Designing an antibody Fv against a helix-turn-helix protein

The target was a helix-turn-helix protein from Bacillales, or possibly one domain of it.

Target sequence: MELVKRNWLAELRNDIGLTQEAVAKMAKIERSTYTKAENGYPVRVKTAKSIASVLGVNWTLFFDNNCDLKGQRDVVNHN

Starting Fv: VH: QVQLKESGPGLVAPSQSLSITCTVSGFSLTDYTVNWIRQPPGKGLEWLGMIIPKGKTKYNSALKSRLSITKDNSKSQVFLKMNSLQTDDTARYYCARSDVSSPTGLAFDYWGQGTLVTVSA VL: DIQMTQTTSSLSASLGDRVTISCRASHDAFNTVNWYQQKPDGTLKLLIYYADNLFSGVPSRFSGSGSGTDYSLTISNLEQEDVATYFCQQFFNGVFTFGGGTKLEIK

Computed backbone of the complex, before any changes:
Amino acid sequence: MELVKRNWLAELRNDIGLTQEAVAKMAKIERSTYTKAENGYPVRVKTAKSIASVLGVNWTLFFDNNCDLKGQRDVVNHN
Amino acid sequence: QVQLKESGPGLVAPSQSLSITCTVSGFSLTDYTVNWIRQPPGKGLEWLGMIIPKGKTKYNSALKSRLSITKDNSKSQVFLKMNSLQTDDTARYYCARSDVSSPTGLAFDYWGQGTLVTVSA
Amino acid sequence: DIQMTQTTSSLSASLGDRVTISCRASHDAFNTVNWYQQKPDGTLKLLIYYADNLFSGVPSRFSGSGSGTDYSLTISNLEQEDVATYFCQQFFNGVFTFGGGTKLEIK
């Protein structure tokens, strides 16, 4: 099965100016684990939650590439 | 030693524009994010926006239409511009940095002393 | 929009006391909560980043804790220099949001 990169994840990180190493360290995961997440490898829910908290987004984005399929899942407090 | 210092006009009339300069030393703007925060007298802190090392900006959505953040890396200066001032824009304005390559990440690790801006007729 | 609530706006304590300041996020903050100290002259310093990490140079009597929606800053062995206002902060979806602050006074 060919991996599909999570370009949306790289864009989120770049938009706030964080390096892959910084995200990995803040999420308390290995740099290689984070790099695999950007490259489309499967991500455990615990790891997804840790990365999402660093980036300030909903962790469910790792498992659902569509827009809001259920309103509550993508509810984000915007200013 | 890391330092940030805000320099602003002090007093500004309503409907005019505010320009504040954050001058930094001890670090390079090519490596660090700078944030702007304000605090009205007797009130809490409000994040205004940021400029990341590569120059992309993000703004508080409630104020986005009035804000512009730019920088000059070679002069170690970050600029805040806010249009259409009203009296409730009276506040102490701060700049603060984030070390985006370290575990402190998006936290504001060093702050300027702040500069008071009063908007009054 | 993220809301950060510090329900205690002011707090009085004695020198040497153990003080806990609370902060509640409107949704799971996933430990993205930072704590800042603002001295009476307006100067601001980072104390705690990402819920429980002590920033370099901050006295070890400061500690952070919490998870989910509930976070706390604890000051053990309260000192006169700890007279300040304490703010929690969260980053979510491109926005930084501060709590309303808790003013700490020595009685």
């Amino acid at each position: 099965m060919e991996l599909v990169k999570r370009n949306w994840l790289a864009e989120l990180r770049n938009d706030i100016g964080l390096t892959q190493e910084a995200v990995a360290k803040m999420a308390k995961i290995e740099r290689s684990t984070y790099t695999k997440a950007e490259n489309g490898y499967p991500v455990r829910v615990k790891t997804a939650k840790s990365i999402a908290s660093v980036l300030g987004v909903n962790w469910t984005l790792f498992f659902d590439n569509n827009c809001d399929l259920k309103g509550q899942r993508d509810v984000v407090n915007h200013n | 030693q890391v330092q940030l210092k805000e320099s602003g006009p002090g007093l500004v009339a309503p409907s005019q524009s505010l320009s504040i300069t954050c001058t930094v030393s001890g670090f390079s703007l090519t490596d660090y994010t700078v944030n702007w925060i304000r605090q009205p007298p007797g009130k809490g802190l409000e994040w205004l926006g940021m400029i990341i090392p590569k120059g992309k900006t993000k703004y508080n959505s409630a104020l986005k239409s009035r804000l512009s953040i730019t920088k000059d890396n070679s002069k170690s200066q970050v600029f805040l511009k806010m249009n259409s001032l009203q009296t409730d824009d009276t506040a102490r304005y701060y700049c603060a940095r984030s070390d985006v390559s370290s575990p402190t990440g998006l936290a504001f690790d060093y702050w300027g002393q702040g500069t008071l801006v009063t908007v009054s007729a | 929009d993220i809301q950060m609530t510090q329900t205690t706006s002011s707090l009085s304590a004695s020198l040497g006391d153990r003080v806990t300041i609370s902060c509640r996020a409107s949704h799971d903050a996933f430990n993205t909560v930072n704590w800042y100290q603002q001295k009476p002259d307006g100067t601001l310093k980072l104390l705690i980043y990402y819920a429980d990490n002590l920033f370099s140079g901050v006295p070890s009597r400061f500690s952070g804790s919490g998870s989910g929606t509930d976070y706390s800053l604890t000051i053990s062995n309260l000192e006169q220099e700890d007279v300040a206002t304490y703010f929690c902060q969260q980053f979510f979806n491109g926005v930084f949001t501060f709590g309303g602050g808790t003013k700490l006074e020595i009685k």

The site comprised two stretches of helix and loop on the target, roughly Asn14 to Met26 and Ser50 to Asn58. Residues marked heavy or light belong to the antibody, and all others to the target. Numbering runs sequentially along each chain and follows no antibody scheme. All structures and binding outcomes here were computed, and none was measured.

1. The first step put arginine in place of heavy Met50, which lay against Ile16, and tyrosine in place of heavy Lys56, which formed a salt bridge with Asp15. Introducing these substitutions decreased predicted affinity, and the starting design stayed. No reliable pose emerged, but losing a charge pair while bringing a charge beside nonpolar Ile16 was a plausible cost.

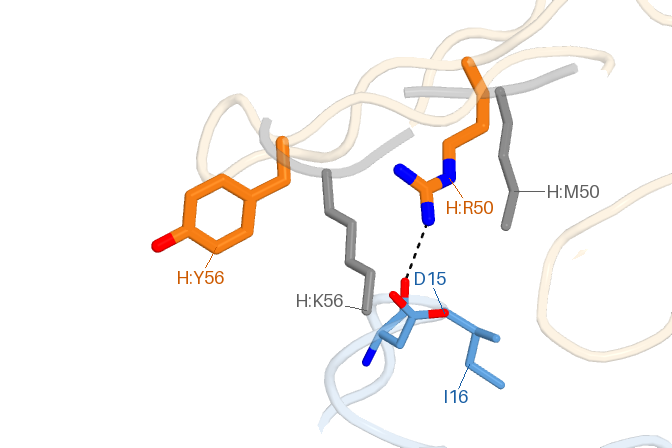
Heavy Arg50 and heavy Tyr56 are shown in orange, the old side chains in gray, and target Asp15 and Ile16 in blue. Each close-up shows one of several predicted models, with close polar atoms joined by dashes; some don't hold up in repeat predictions, and the text doesn't count them.

2. Glycine went in place of heavy Leu106, which touched Ile16 and Leu18, and lysine in place of light Tyr50, which touched Met26. This binder was expected to bind less avidly than the starting design and was dropped. It could not be placed with confidence. Both substitutions probably withdrew cover from nonpolar target side chains.

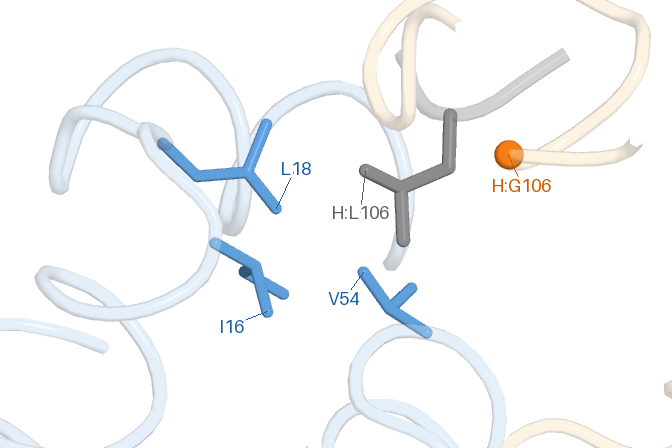
Glycine in place of heavy Leu106 is shown with target Ile16, Leu18 and Val54.

3. Glycine went in place of heavy Ser101, which grazed Thr19 and Ala22, and phenylalanine in place of heavy Leu106, the neighbor of Ile16 and Leu18. Predicted recognition deteriorated sharply, and neither was kept. The pose was again uncertain. The ring may have been too bulky, or glycine may have loosened the loop.

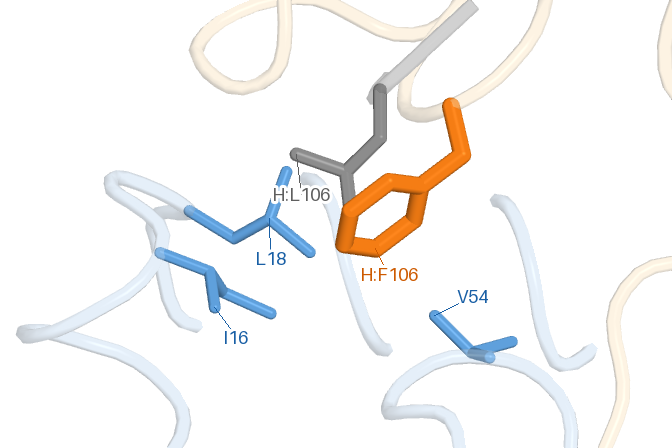
Phenylalanine in place of heavy Leu106 is shown with target Ile16, Leu18 and Val54.

4. Serine went in place of heavy Gly105, which brushed Leu18 and Met26, and tyrosine in place of light Phe92, which rested on Gly56 and Val57. Introducing them left predicted affinity about unchanged, so the starting design remained. Both positions kept their contacts, although heavy Leu106 lost Leu18. Either aromatic ring apparently suited this target loop.

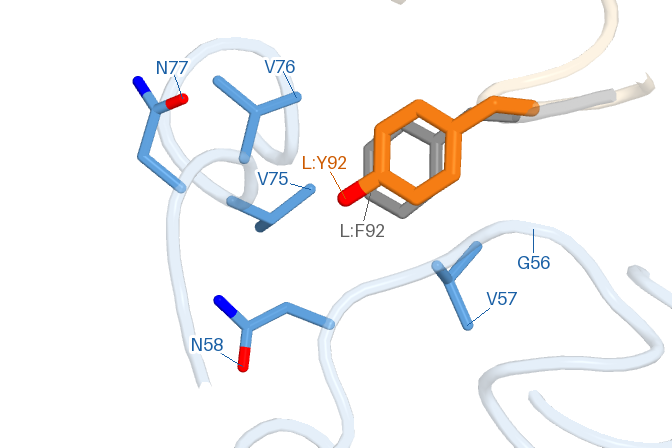
Tyrosine in place of light Phe92 is shown with target Gly56, Val57 and Asn58.

5. This step put glutamine in place of light Thr32, which touched Ser53, and valine in place of light Phe91, which spanned Ile16, Leu55 and Gly56. The binder was expected to bind about as avidly as the starting design and was not adopted. Glutamine hydrogen-bonded to the Ser53 backbone and leaned on Val54, while valine made no lasting contact. A gain at one position may have offset a loss at the other.

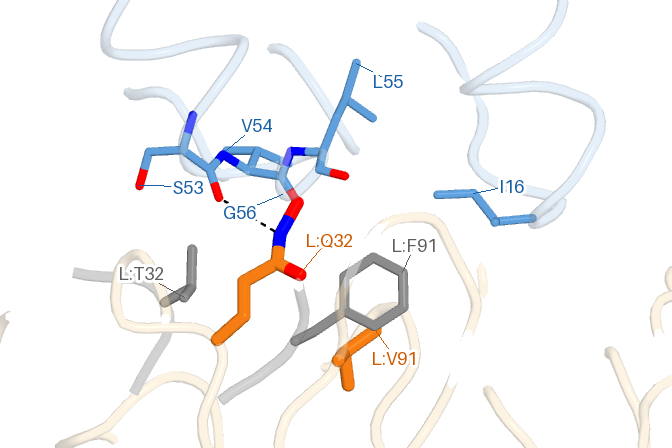
The substitutions to light Gln32 and light Val91 are shown with target Ile16 and Ser53 through Gly56.

6. Proline went in place of heavy Val100, which met Gly17 and Leu18 from CDR-H3, and tyrosine in place of light Phe92, over Gly56 and Val57. Predicted recognition improved greatly, and this became the best design so far. The pose shifted, with proline resting on Leu18 and its backbone hydrogen-bonding to that of Thr19. Tyrosine kept the old contacts. Given step 4, proline was the likelier contributor, perhaps because its ring held the loop in a shape suited to backbone pairing.

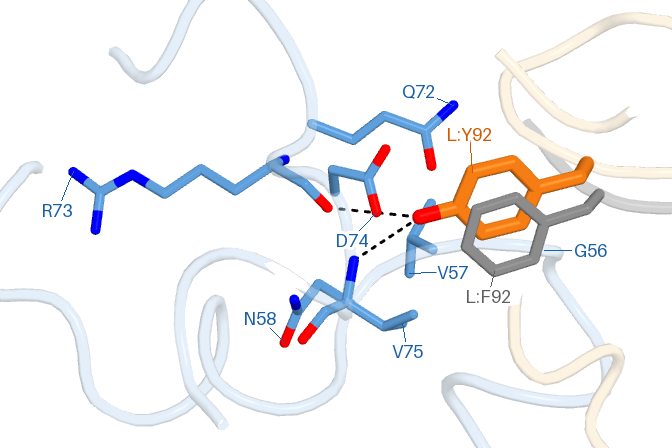
Tyrosine in place of light Phe92 is shown with target Gly56 through Asn58 and Gln72 through Val75.

7. Leucine went in place of heavy Pro100, the partner of Leu18 and Thr19, and tryptophan in place of heavy Ser102, which skimmed Ala22 and Met26. Introducing them greatly decreased predicted affinity, and both were discarded. In a shifted pose, leucine met Gly17 and Leu18, tryptophan met Lys25 and Met26, and light Phe30 reached Trp59. These gains apparently could not repay the loss of the Thr19 bond and of packing by heavy Pro103 and heavy Leu106.

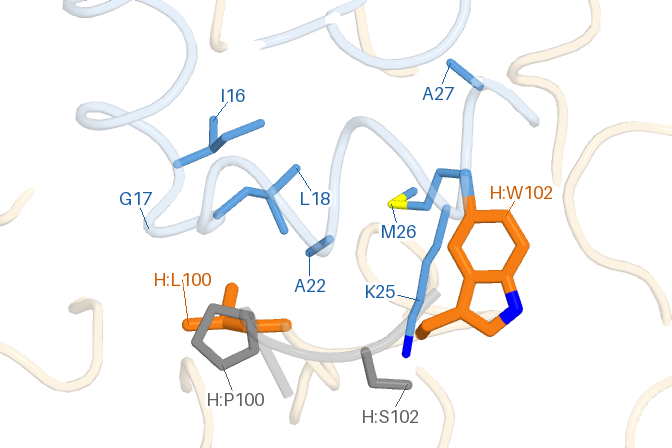
The substitutions to heavy Leu100 and heavy Trp102 are shown with target Gly17, Leu18, Lys25 and Met26.

8. Isoleucine went in place of heavy Leu106, then touching Leu18, and threonine in place of light Asn93, whose backbone paired with that of Gly56. The binder was expected to bind far less avidly than the best design so far and was set aside. Both interactions survived, so the contacts did not explain the result.

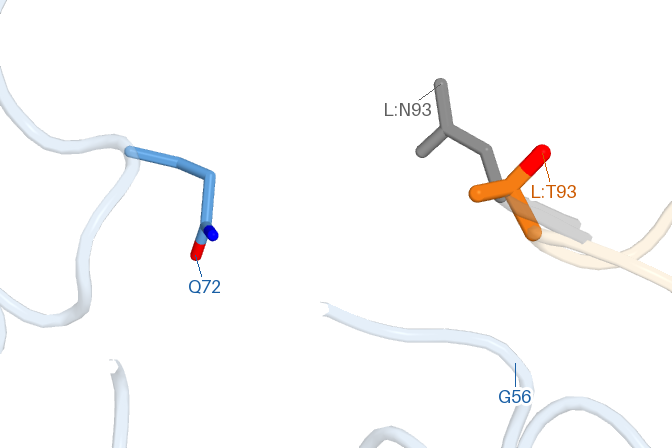
Threonine in place of light Asn93 is shown with target Gly56 and Gln72.

9. This step put glycine in place of light Phe30, which lay on Ser53, and glutamine in place of light Val95, which had no stable target contact. Predicted recognition improved, and both were carried forward. Glycine only grazed Ser53 and glutamine found no steady partner, but heavy Lys58 now reached Ile16. The benefit may have come indirectly, through a small settling of the interface.

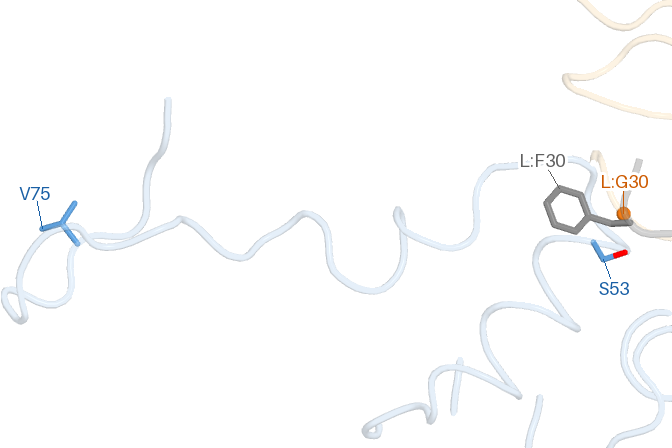
Glycine in place of light Phe30 is shown with target Ser53 and Val75.

10. Lysine went in place of both heavy Pro103, which rested on Lys25, and light Phe91, which covered Ile16, Leu55 and Gly56. Introducing the lysines greatly decreased predicted affinity, and neither was retained. No trustworthy pose was obtained. One lysine may have repelled Lys25, while the other may have carried charge into a nonpolar patch.

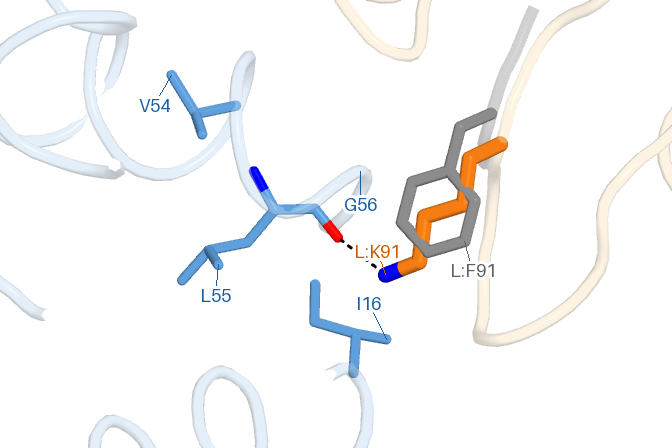
Lysine in place of light Phe91 is shown with target Ile16, Val54, Leu55 and Gly56.

11. Tyrosine went in place of heavy Ser101, at the edge of Thr19 and Ala22, and tryptophan in place of light Tyr50, then against Met26 and Val54. The binder was expected to bind far less avidly than the best design so far and was dropped. Tryptophan kept both contacts and tyrosine pressed on Thr19, but heavy Pro100 lost Leu18 and its Thr19 bond, and heavy Lys58 lost Ile16. The added bulk probably displaced these neighbors.

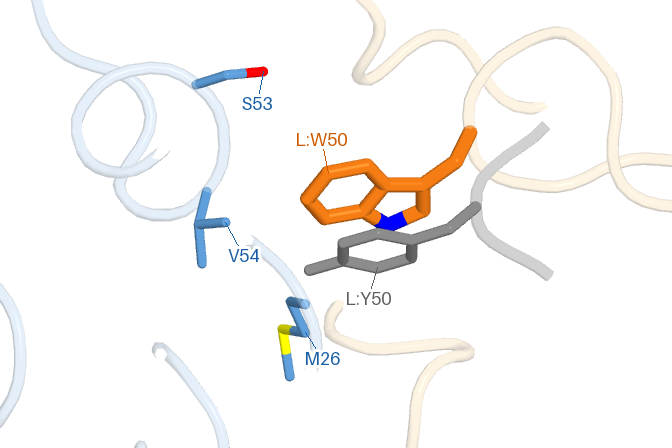
Tryptophan in place of light Tyr50 is shown with target Met26, Ser53 and Val54.

12. Leucine went in place of heavy Pro100, which engaged Gly17, Leu18 and Thr19, and serine in place of light Asn31, whose backbone bonded to Ser53. Predicted recognition deteriorated sharply, and neither was kept. The pose moved and several contacts were exchanged, with heavy Lys58 leaving Ile16 for a salt bridge to Asp15. Serine preserved the Ser53 bond and leucine touched Leu18, but the Thr19 bond vanished as in step 7, again suggesting that proline supported it.

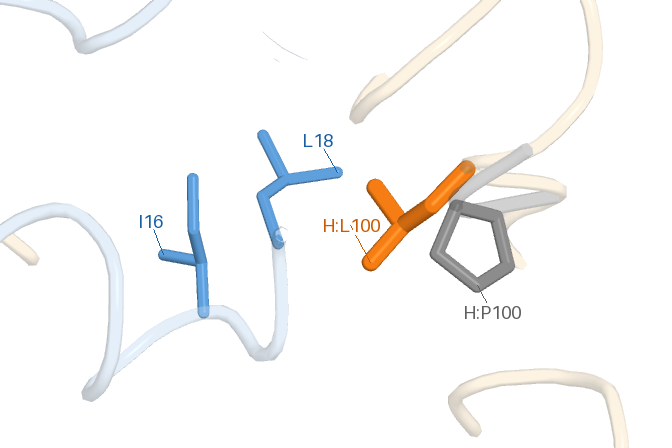
Leucine in place of heavy Pro100 is shown with target Ile16 and Leu18, the old binder laid onto the new pose.

13. This step put glutamate in place of heavy Pro103, which touched Lys25, and asparagine in place of light Thr32, then against Val54. Introducing them increased predicted affinity, and both were carried forward. Asparagine hydrogen-bonded to the Val54 backbone, and heavy Leu106 traded Val54 for Ile16. Glutamate only brushed Lys25 and Met26, forming no salt bridge. The new hydrogen bond, a loose attraction to Lys25, or both may have helped.

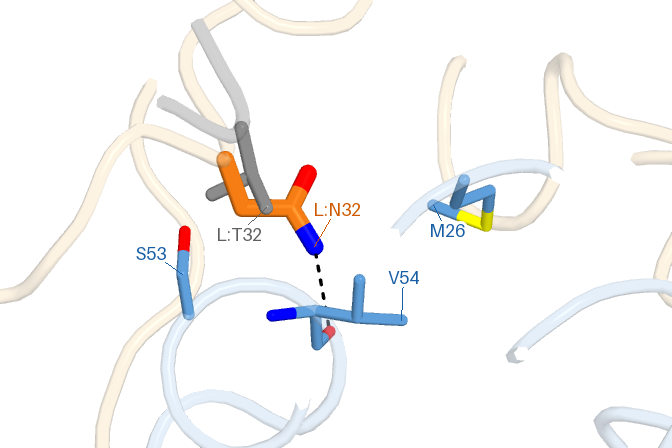
Asparagine in place of light Thr32 is shown with target Met26, Ser53 and Val54.

14. Glutamate went in place of light Gly30, which grazed Ser53, and leucine in place of light Phe91, over Ile16, Leu55 and Gly56. The binder was expected to bind far less avidly than the best design so far and was discarded. Glutamate lay on Ser53 and bonded to it through its own backbone, but leucine only skimmed the ring's former patch, and heavy Lys58 lost Ile16. Poorer filling was a possible cause, although valine had been tolerated with a different partner substitution in step 5.

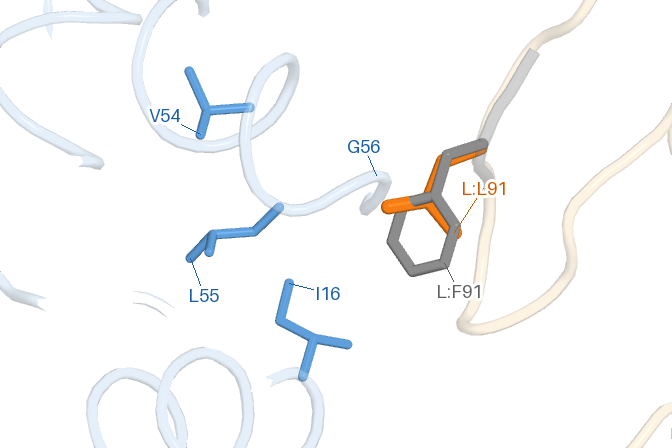
Leucine in place of light Phe91 is shown with target Ile16, Val54, Leu55 and Gly56.

15. Phenylalanine went in place of heavy Ile52, which touched Ile16 and Gly17, and threonine in place of light Asn31, whose backbone bonded to Ser53. Predicted recognition deteriorated greatly, and neither was adopted. Threonine kept the bond, and the ring met Asp15 and Ile16 in a shifted pose. The light chain gained polar contacts, but heavy Met50 and heavy Lys58 lost their packing, suggesting that the ring crowded CDR-H2.

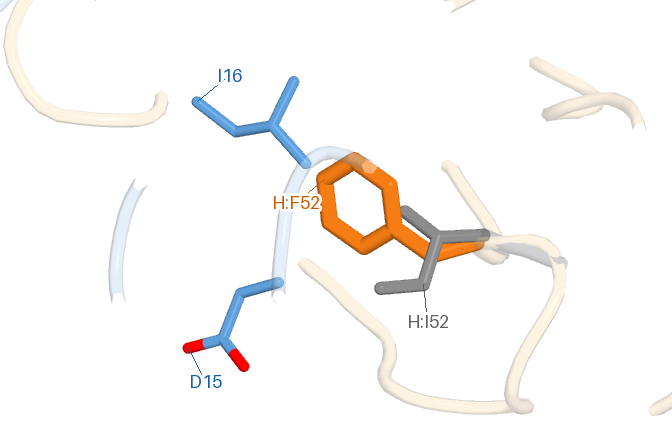
Phenylalanine in place of heavy Ile52 is shown with target Asp15 and Ile16, the old binder laid onto the new pose.

The best design overall came from step 13. It had a confidently modelled interface and was predicted to bind far better than the start. Its new residues were Pro100 and Glu103 in the heavy chain, and Gly30, Asn32, Tyr92 and Gln95 in the light chain.

Final Fv: VH: QVQLKESGPGLVAPSQSLSITCTVSGFSLTDYTVNWIRQPPGKGLEWLGMIIPKGKTKYNSALKSRLSITKDNSKSQVFLKMNSLQTDDTARYYCARSDPSSETGLAFDYWGQGTLVTVSA VL: DIQMTQTTSSLSASLGDRVTISCRASHDAGNNVNWYQQKPDGTLKLLIYYADNLFSGVPSRFSGSGSGTDYSLTISNLEQEDVATYFCQQFYNGQFTFGGGTKLEIK

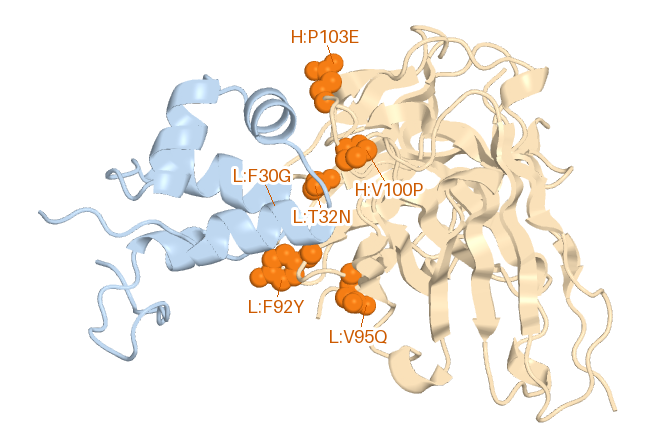
The final complex is shown with the target pale blue, the binder pale orange, and side chains that differ from the start as orange spheres.

The predictions favored close nonpolar cover of target Ile16 and Leu18, supplied by heavy Met50, heavy Ile52, heavy Leu106 and the ring of light Phe91. Beside this core, heavy Lys56 paired its charge with Asp15, heavy Lys58 added packing, and a rigid proline at heavy 100 bonded to the Thr19 backbone. On the light chain, the favored arrangement set Tyr50 against target Met26, Ser53 and Val54, and light Tyr92 over Gly56 and Val57. An amide side chain at light 32 reached the target backbone, while light Asn31 and light Asn93 bonded through their own backbones.

Because substitutions came in pairs, each individual preference remained an inference. With that caution, the predictions argued against new positive charge at heavy 50, heavy 103, light 50 or light 91, against larger rings at heavy 52, heavy 101 or light 50, and against replacing heavy Pro100 or heavy Leu106.